# Mutations in a minibinder against a Methylobacterium HotDog ACOT-type protein

The target is a HotDog ACOT-type domain-containing protein from Methylobacterium.

Target sequence: MSQMDLAGGTFVAQRAQGRVVTVSIDAMRFLRPISVGDEVSCYCTLHEEGETSLAVKVEIWVRERSGRNPEKVTEGVLTSVALDDDGKPRSLRGINQS

Starting binder sequence: SNNNMTVTVYTPADLDGDGEEDYVIMELDIEKDGDDLKVDIKIRKEGEDDYEEATATLDEDGDLDTDLENEQPIIVLHIVLKIIKMLQ

Backbone model:
């Protein structure tokens, strides 16, 4: 099996493309916690896309099972950066395209 | 027992990697496993009935491991799961 590490190495490199970290959180508001049994909906907008980063605006809305109107419980803008195995920023276009 | 939390995510994203954003729906079934989140994912374009299945784990350090293939859905998933973890 060690003689086929080339194929395994290729799959590992592709799976590592999902490594991301959040580098900033802006305008985050937490209004109340959520519970199991709540209907939770997240609405995202792609705010800004750089070569290595993406800023996402998030709103989280909750409705209790009792059928009350949904209410916003969280909003904020989070920016994440894709990283390589050395912890350096990498292109969001995927490893195979760089 | 139902310790799982279900979350629906509505987001624009390039789900197919073709450079064109669609409105995407991710249905997340989230289970706590110690300090980790284990997630079953059904993801589809809005207006389509067919979905693809995926899985993810967000570990205690906030690192995401997933078999989702495209960067925008992966980043959105990561952000949403970190927020869900903070709300619990």
């Amino acid at each position: 099996m060690s003689q086929m590490d080339l194929a395994g190495g290729t799959f590992v490199a592709q799976r590592a493309q999902g490594r991301v970290v959040t580098v900033s959180i802006d305008a985050m508001r937490f209004l109340r916690p959520i519970s199991v049994g709540d209907e939770v909906s997240c609405y995202c907008t792609l705010h800004e896309e750089g070569e290595t980063s993406l800023a996402v605006k998030v709103e989280i809305w909750v409705r209790e099972r009792s059928g009350r109107n949904p209410e916003k419980v969280t909003e904020g803008v989070l920016t994440s950066v894709a990283l390589d195995d050395d912890g350096k920023p990498r292109s969001l276009r995927g490893i195979n395209q760089s | 027992s139902n310790n799982n939390m279900t979350v629906t995510v509505y987001t624009p994203a390039d789900l197919d990697g073709d450079g064109e954003e669609d409105y995407v729906i991710m249905e997340l079934d989230i289970e706590k496993d110690g300090d980790d989140l284990k997630v079953d994912i059904k993801i589809r374009k809005e207006g389509e009935d067919d979905y693809e299945e995926a899985t993810a784990t967000l570990d205690e350090d906030g690192d995401l491991d997933t078999d989702l293939e495209n960067e925008q859905p992966i980043i959105v998933l990561h952000i949403v799961l970190k927020i869900i973890k903070m709300l619990q």

All structures and binding effects described here are predicted by computation, not measured.

## H to Y at position 78 and V to Y at position 80

With these two mutations in the binder's helix, computed binding goes down, and the starting design remains the reference. Binder H78 only grazes target V20 and T22, while V80 rests on target C42. The mutant sits differently, with Y78 against target M1 and Y80 against target M28 and F30. The rings may be too bulky for the original arrangement.

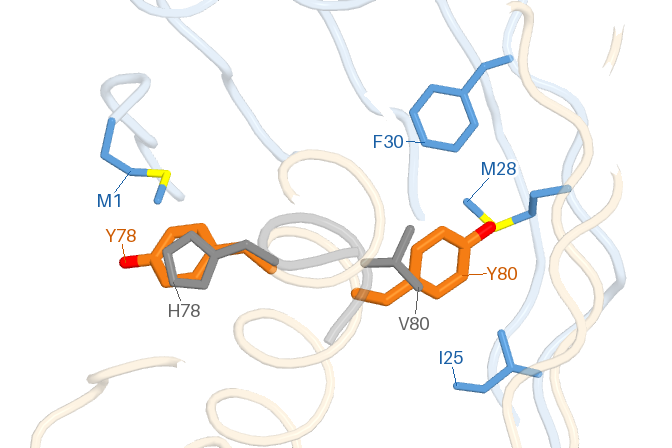
V to Y at position 80 and H to Y at position 78 near target M1, I25, M28 and F30, with the old binder overlaid on the new pose (old side chains gray, new orange, target blue). The close-ups each come from a single predicted structure, whose polar contacts are dashed; only those that persist from model to model count as bonds in the text.

## Q to I at position 72, I to L at position 83 and I to V at position 84

These helix mutations are expected to hurt greatly and are dropped. In the reference, binder Q72 hydrogen-bonds to target E49, I83 lies among target M28, V58, I60 and L78, and I84 meets target I34. Isoleucine cannot make that hydrogen bond, but the mutant has no reliable placement from which to judge the cause.

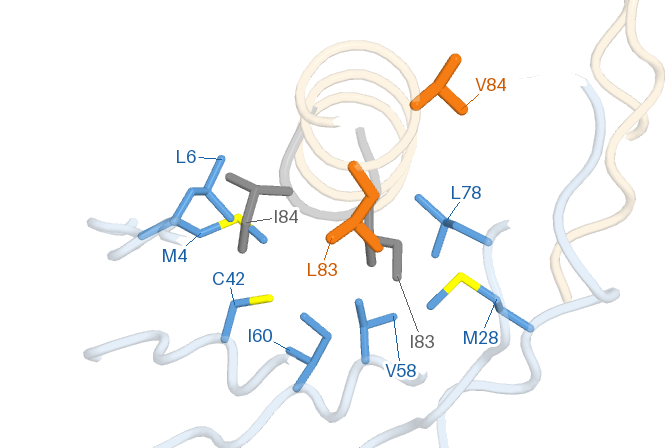
I to L at position 83 and I to V at position 84, with target M28, C42, V58, I60 and L78.

## I to Q at position 75 and I to F at position 83

Computed binding falls, so the reference stands. Binder I75 fills a hydrophobic patch formed by target V20, L54 and L92. The mutant adopts another pose, with Q75 beside target V36 and F83 against target C42, V58 and L78. A polar amide probably suits the patch poorly, though the larger ring may also contribute.

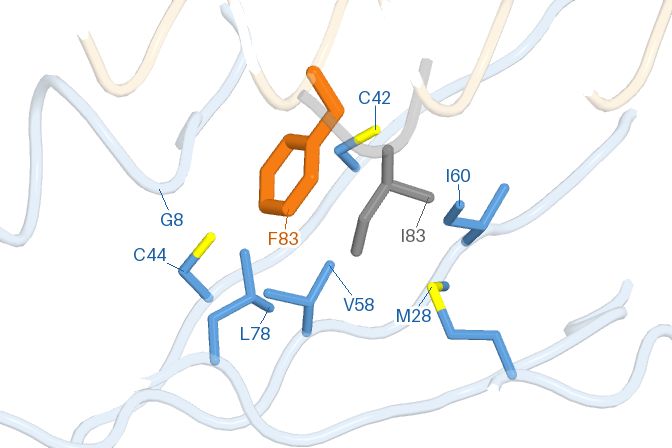
I to F at position 83, with target M28, C42, V58, I60 and L78.

## T to I at positions 6 and 66

This pair is expected to help, and the mutant becomes the reference. Position 6, in the binder's first strand, brushes target D38 and V40 with either residue. Position 66, in the fifth strand, has no consistent target contact before or after. The contacts leave the gain unexplained.

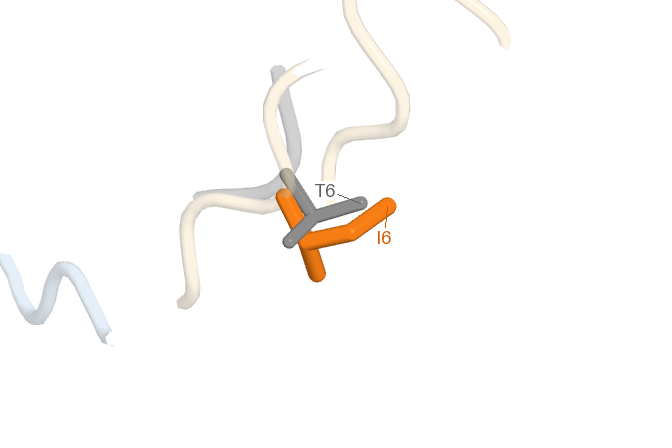
T to I at position 6, with no target residue near enough to draw.

## E to D at position 21, D to P at position 65, Q to E at position 72 and V to I at position 76

Computed binding drops sharply, and the mutant, which cannot be placed with confidence, is discarded. In the reference, binder loop residue E21 lies near the like-charged target E49, helix residue Q72 hydrogen-bonds to that same glutamate, and V76 touches target C44. E72 could add repulsion, and proline could disrupt the fifth strand, where D65 has no steady target partner.

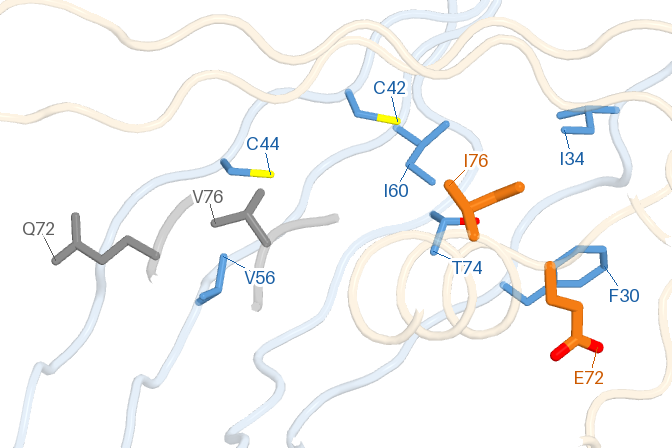
V to I at position 76 and Q to E at position 72, overlaid on the earlier pose, with target F30, I34, C42, C44 and V56.

## V to A at position 7, E to K at position 71 and I to V at position 75

The combination is expected to hurt and is not kept. Binder A7 still meets target V40. In the helix, E71 loses its salt bridge to target R90 and its contact with L92, and the replacement lysine only skims target N96. V75 keeps target V20 and L54 but no longer reaches L92. Thinner packing and a positive charge near the arginine are plausible causes.

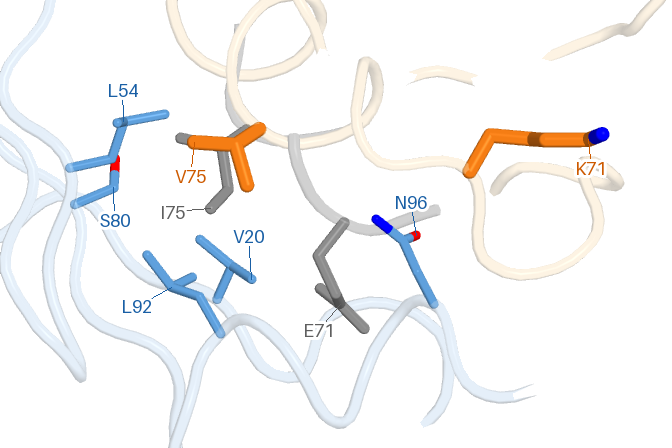
E to K at position 71 and I to V at position 75, with target V20, L54, S80, L92 and N96 and the old binder overlaid on the new pose.

## E to V at position 71, I to V at position 79, I to L at position 83 and I to V at position 84

Computed binding goes up, and all four helix mutations enter the reference. Binder V71 trades the salt bridge for packing against target A82, R90 and L92, so that charge pair appears dispensable. V79 retains target V56 and L78, L83 exchanges target L78 for F30, and V84 draws back from target I34. The hydrogen bond from binder Q72 moves from target E49 to E48.

The same mutations at 83 and 84 fared badly alongside I72, which suggests that position 72 or the surrounding sequence accounts for that earlier loss.

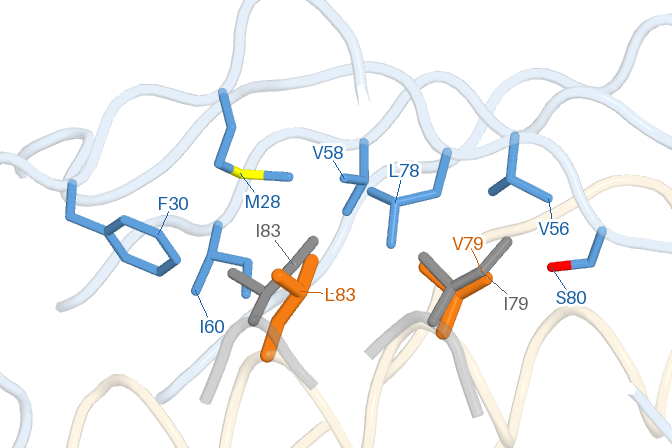
I to L at position 83 and I to V at position 79, with target M28, F30, V56, V58, I60 and L78.

## P to A at position 12, A to I at position 13 and K to I at position 42

Computed binding is essentially unchanged, as is the reference. In the binder's first strand, A12 loosens the contact proline made with target L46, while I13 takes it up. Position 42, in the third strand, stays clear of the target. Binder T11 gains a hydrogen bond to the target C44 backbone and Q72 loses its bond to target E48, so the changes may cancel.

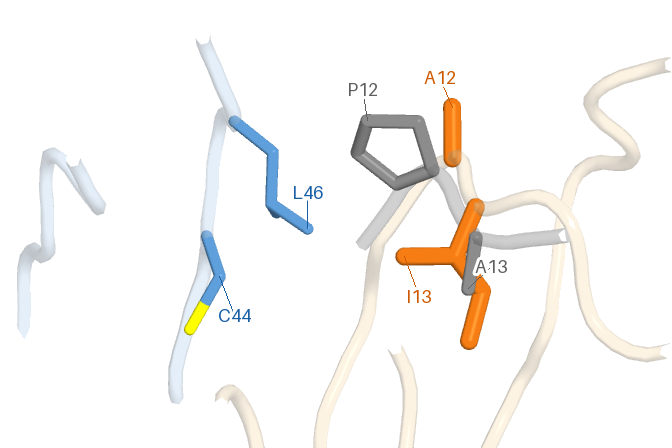
P to A at position 12 and A to I at position 13, with target C44 and L46.

## T to N at position 8, E to Q at position 20 and Q to P at position 88

A large fall in computed binding rules this mutant out. Binder N8 preserves the backbone hydrogen bonds to target V40 and C42, Q20 remains without a partner, and terminal P88 grazes target P33 instead of I34. The pose shifts, however, and binder M5 leaves target I34, S35 and V36. Asparagine favors strands less than threonine does, which may unsettle this edge.

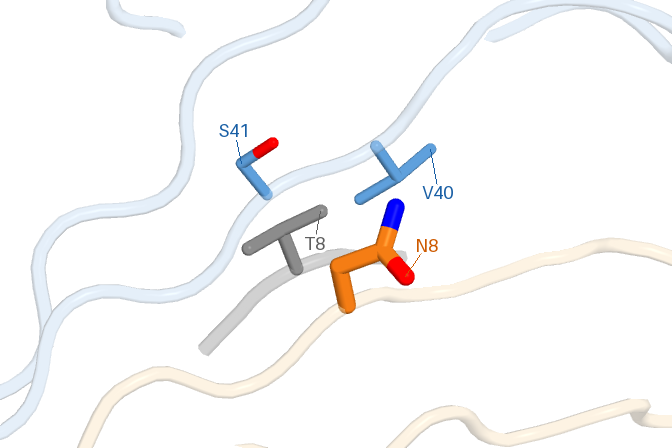
T to N at position 8, with target V40 and S41.

## N to Q at position 2, V to L at position 7 and Y to H at position 10

These mutations are expected to hurt severely and are left behind. Binder Q2 loses a faint loop contact with target V36. In the first strand, L7 keeps target V40 and adds target L6, while H10 retains the backbone bonds to target C42 and C44 and the contact with Y43. The pose changes, but these largely preserved contacts do not reveal why.

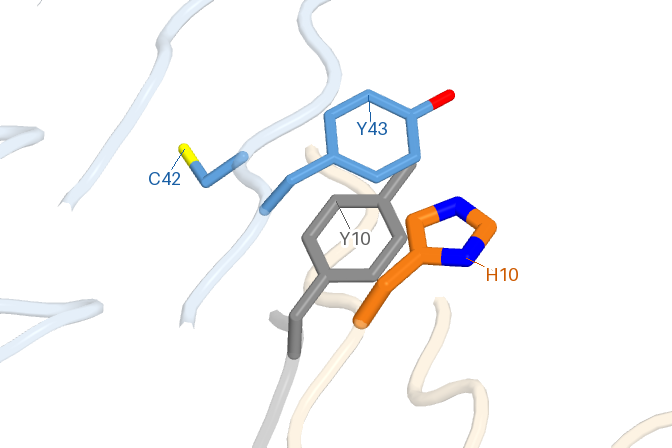
Y to H at position 10, with target C42 and Y43 and the old binder overlaid on the new pose.

## P to D at position 12, M to F at position 86 and L to M at position 87

The expected effect is neutral, and the reference is retained. Binder D12 hydrogen-bonds to the backbone of target L46 in place of proline's packing. At the helix end, F86 meets target F30 as methionine did. M87 keeps its contacts with target F30, I34 and T74 and swaps I60 for V73. This end seems to tolerate other large hydrophobic side chains.

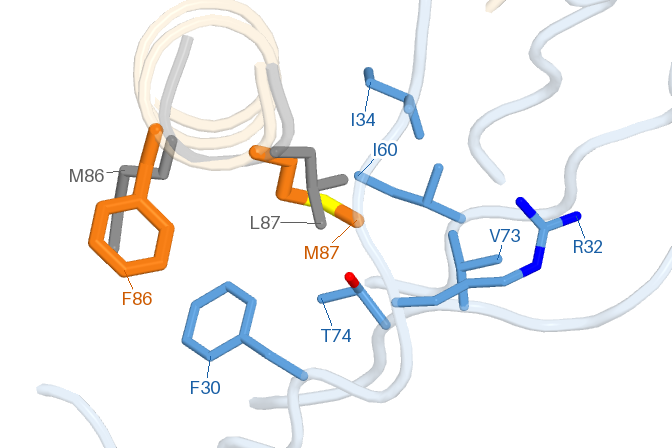
L to M at position 87 and M to F at position 86, with target F30, I34, I60, V73 and T74.

## P to A at position 12, D to E at position 50 and P to I at position 73

Computed binding rises, making this mutant the reference. Binder A12 touches target C44 and L46 only lightly, but T11 gains a hydrogen bond to the target C44 backbone, and V76 packs against that cysteine. Neither loop position 50 nor helix position 73 contacts the target steadily. Removing prolines may improve strand pairing or helix geometry, although A12 also occurs in an earlier neutral mutant and cannot take sole credit.

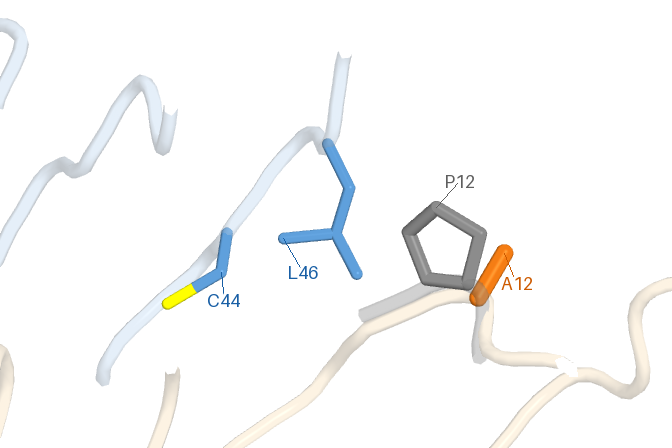
P to A at position 12, with target C44 and L46.

## T to F at position 8, Q to K at position 72 and H to L at position 78

This set is expected to hurt and is not adopted. Binder F8 maintains the strand pairing, and L78 adds target V21 to the V20 contact histidine made. K72 replaces the hydrogen bond to target E48 with a salt bridge to E49 and packing on L46 and L54. Meanwhile, binder E69 and V71 lose target R90, and I75 loses target A82, which may outweigh the gains.

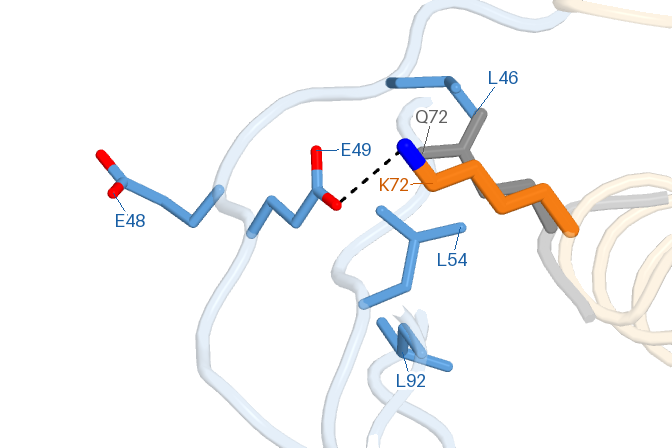
Q to K at position 72, with target L46, E48, E49, L54 and L92.

## Y to Q at position 10, E to S at position 48, Q to K at position 72 and V to A at position 79

Computed binding goes down, leaving the reference in place. Binder Q10 keeps tyrosine's contacts, and binder loop position 48 has none. A79 holds target L78 but loses V56. K72 now forms a salt bridge with target E48, yet the same contacts with target R90 and A82 disappear. Their loss in both K72 mutants suggests that lysine disturbs the start of the helix.

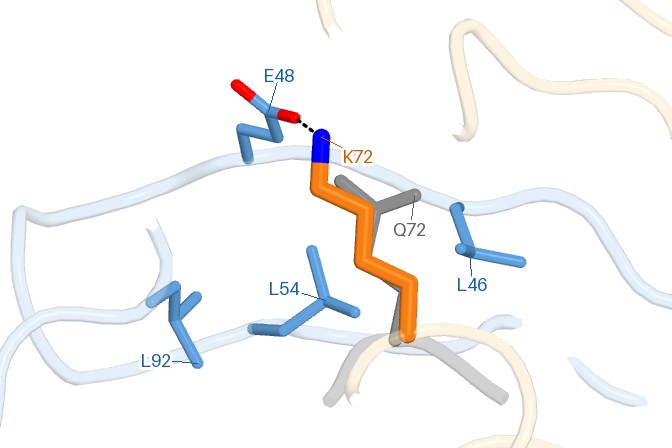
Q to K at position 72, with target L46, E48, L54 and L92.

## D to W at position 63, L to S at position 64, V to I at position 71 and H to F at position 78

Computed binding declines steeply, and the mutations are set aside. In the binder's fifth strand, W63 finds no partner and S64 loses leucine's slight contact with target G18 and R19. The pose shifts: I71 lacks valine's packing on target R90 and L92, and F78 meets target V58 instead of V20. The helix appears displaced, but no single cause can be separated.

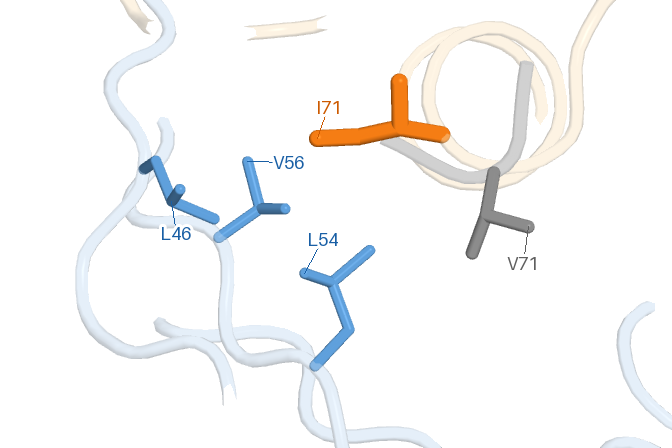
V to I at position 71, with target L46, L54 and V56 and the old binder overlaid on the new pose.

## L to A at position 83 and M to L at position 86

The pair is expected to hurt substantially and is rejected. Binder L83 fills the pocket lined by target M28, F30, V58 and I60, whereas alanine scarcely reaches F30 and I60. Since L86 still rests on target F30, an underfilled pocket is the likelier cause.

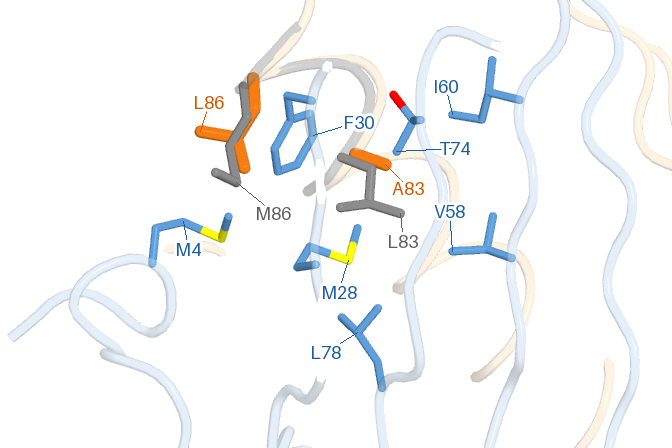
L to A at position 83 and M to L at position 86, with target M28, F30, V58 and I60.

## I to T at position 66, Q to I at position 72, I to V at position 74 and I to A at position 75

Computed binding goes far down, and the reference stays. Binder T66 lacks the backbone hydrogen bond that I66 makes to target R15 in the reference. I72 packs on target L54 but cannot hydrogen-bond to E48, while V74 keeps target G18. A75 largely vacates the patch of target V20, L54, S80 and A82. The pose shifts and contacts with target R90 vanish, consistent with a poorly anchored helix.

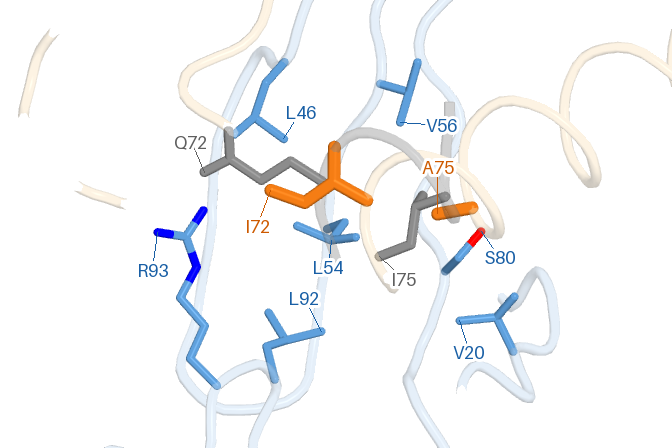
I to A at position 75 and Q to I at position 72, with target V20, L46, L54, S80 and L92.

## The final design and the target's preferences

The best design carries I6, A12, E50, I66, V71, I73, V79, L83 and V84. Its computed binding is far above that of the start, and its interface is predicted with confidence.

Final binder sequence: SNNNMIVTVYTAADLDGDGEEDYVIMELDIEKDGDDLKVDIKIRKEGEDEYEEATATLDEDGDLDIDLENVQIIIVLHVVLKLVKMLQ

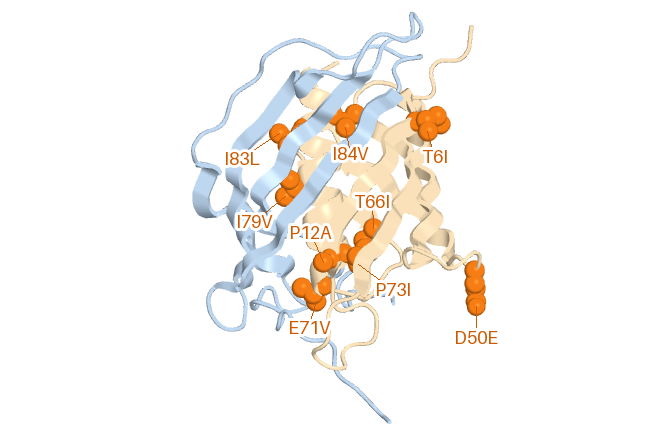
The final complex, with the target pale blue, the binder pale orange and side chains that differ from the start as orange spheres.

The predictions favor a binder strand paired along target V40 to C44, with backbone hydrogen bonds from T8 and Y10 and nonpolar packing from M5, V7 and V9. Beside it, they favor a helix with an aliphatic face: valine at 71 against target R90 and L92, isoleucine at 75 against target V20 and L54, valines at 76, 79 and 80, and leucine at 83 in the pocket around target M28 and V58. Large hydrophobic residues suit binder positions 86 and 87 near target F30, and neutral glutamine suits position 72 near target E48.

The predictions disfavor mutants that shrink 75 or 83 to alanine, make 75 polar, replace Q72, or put tyrosine or phenylalanine at 78, 80 or 83. Each of these changes is tested only alongside others, so their individual effects remain inferences.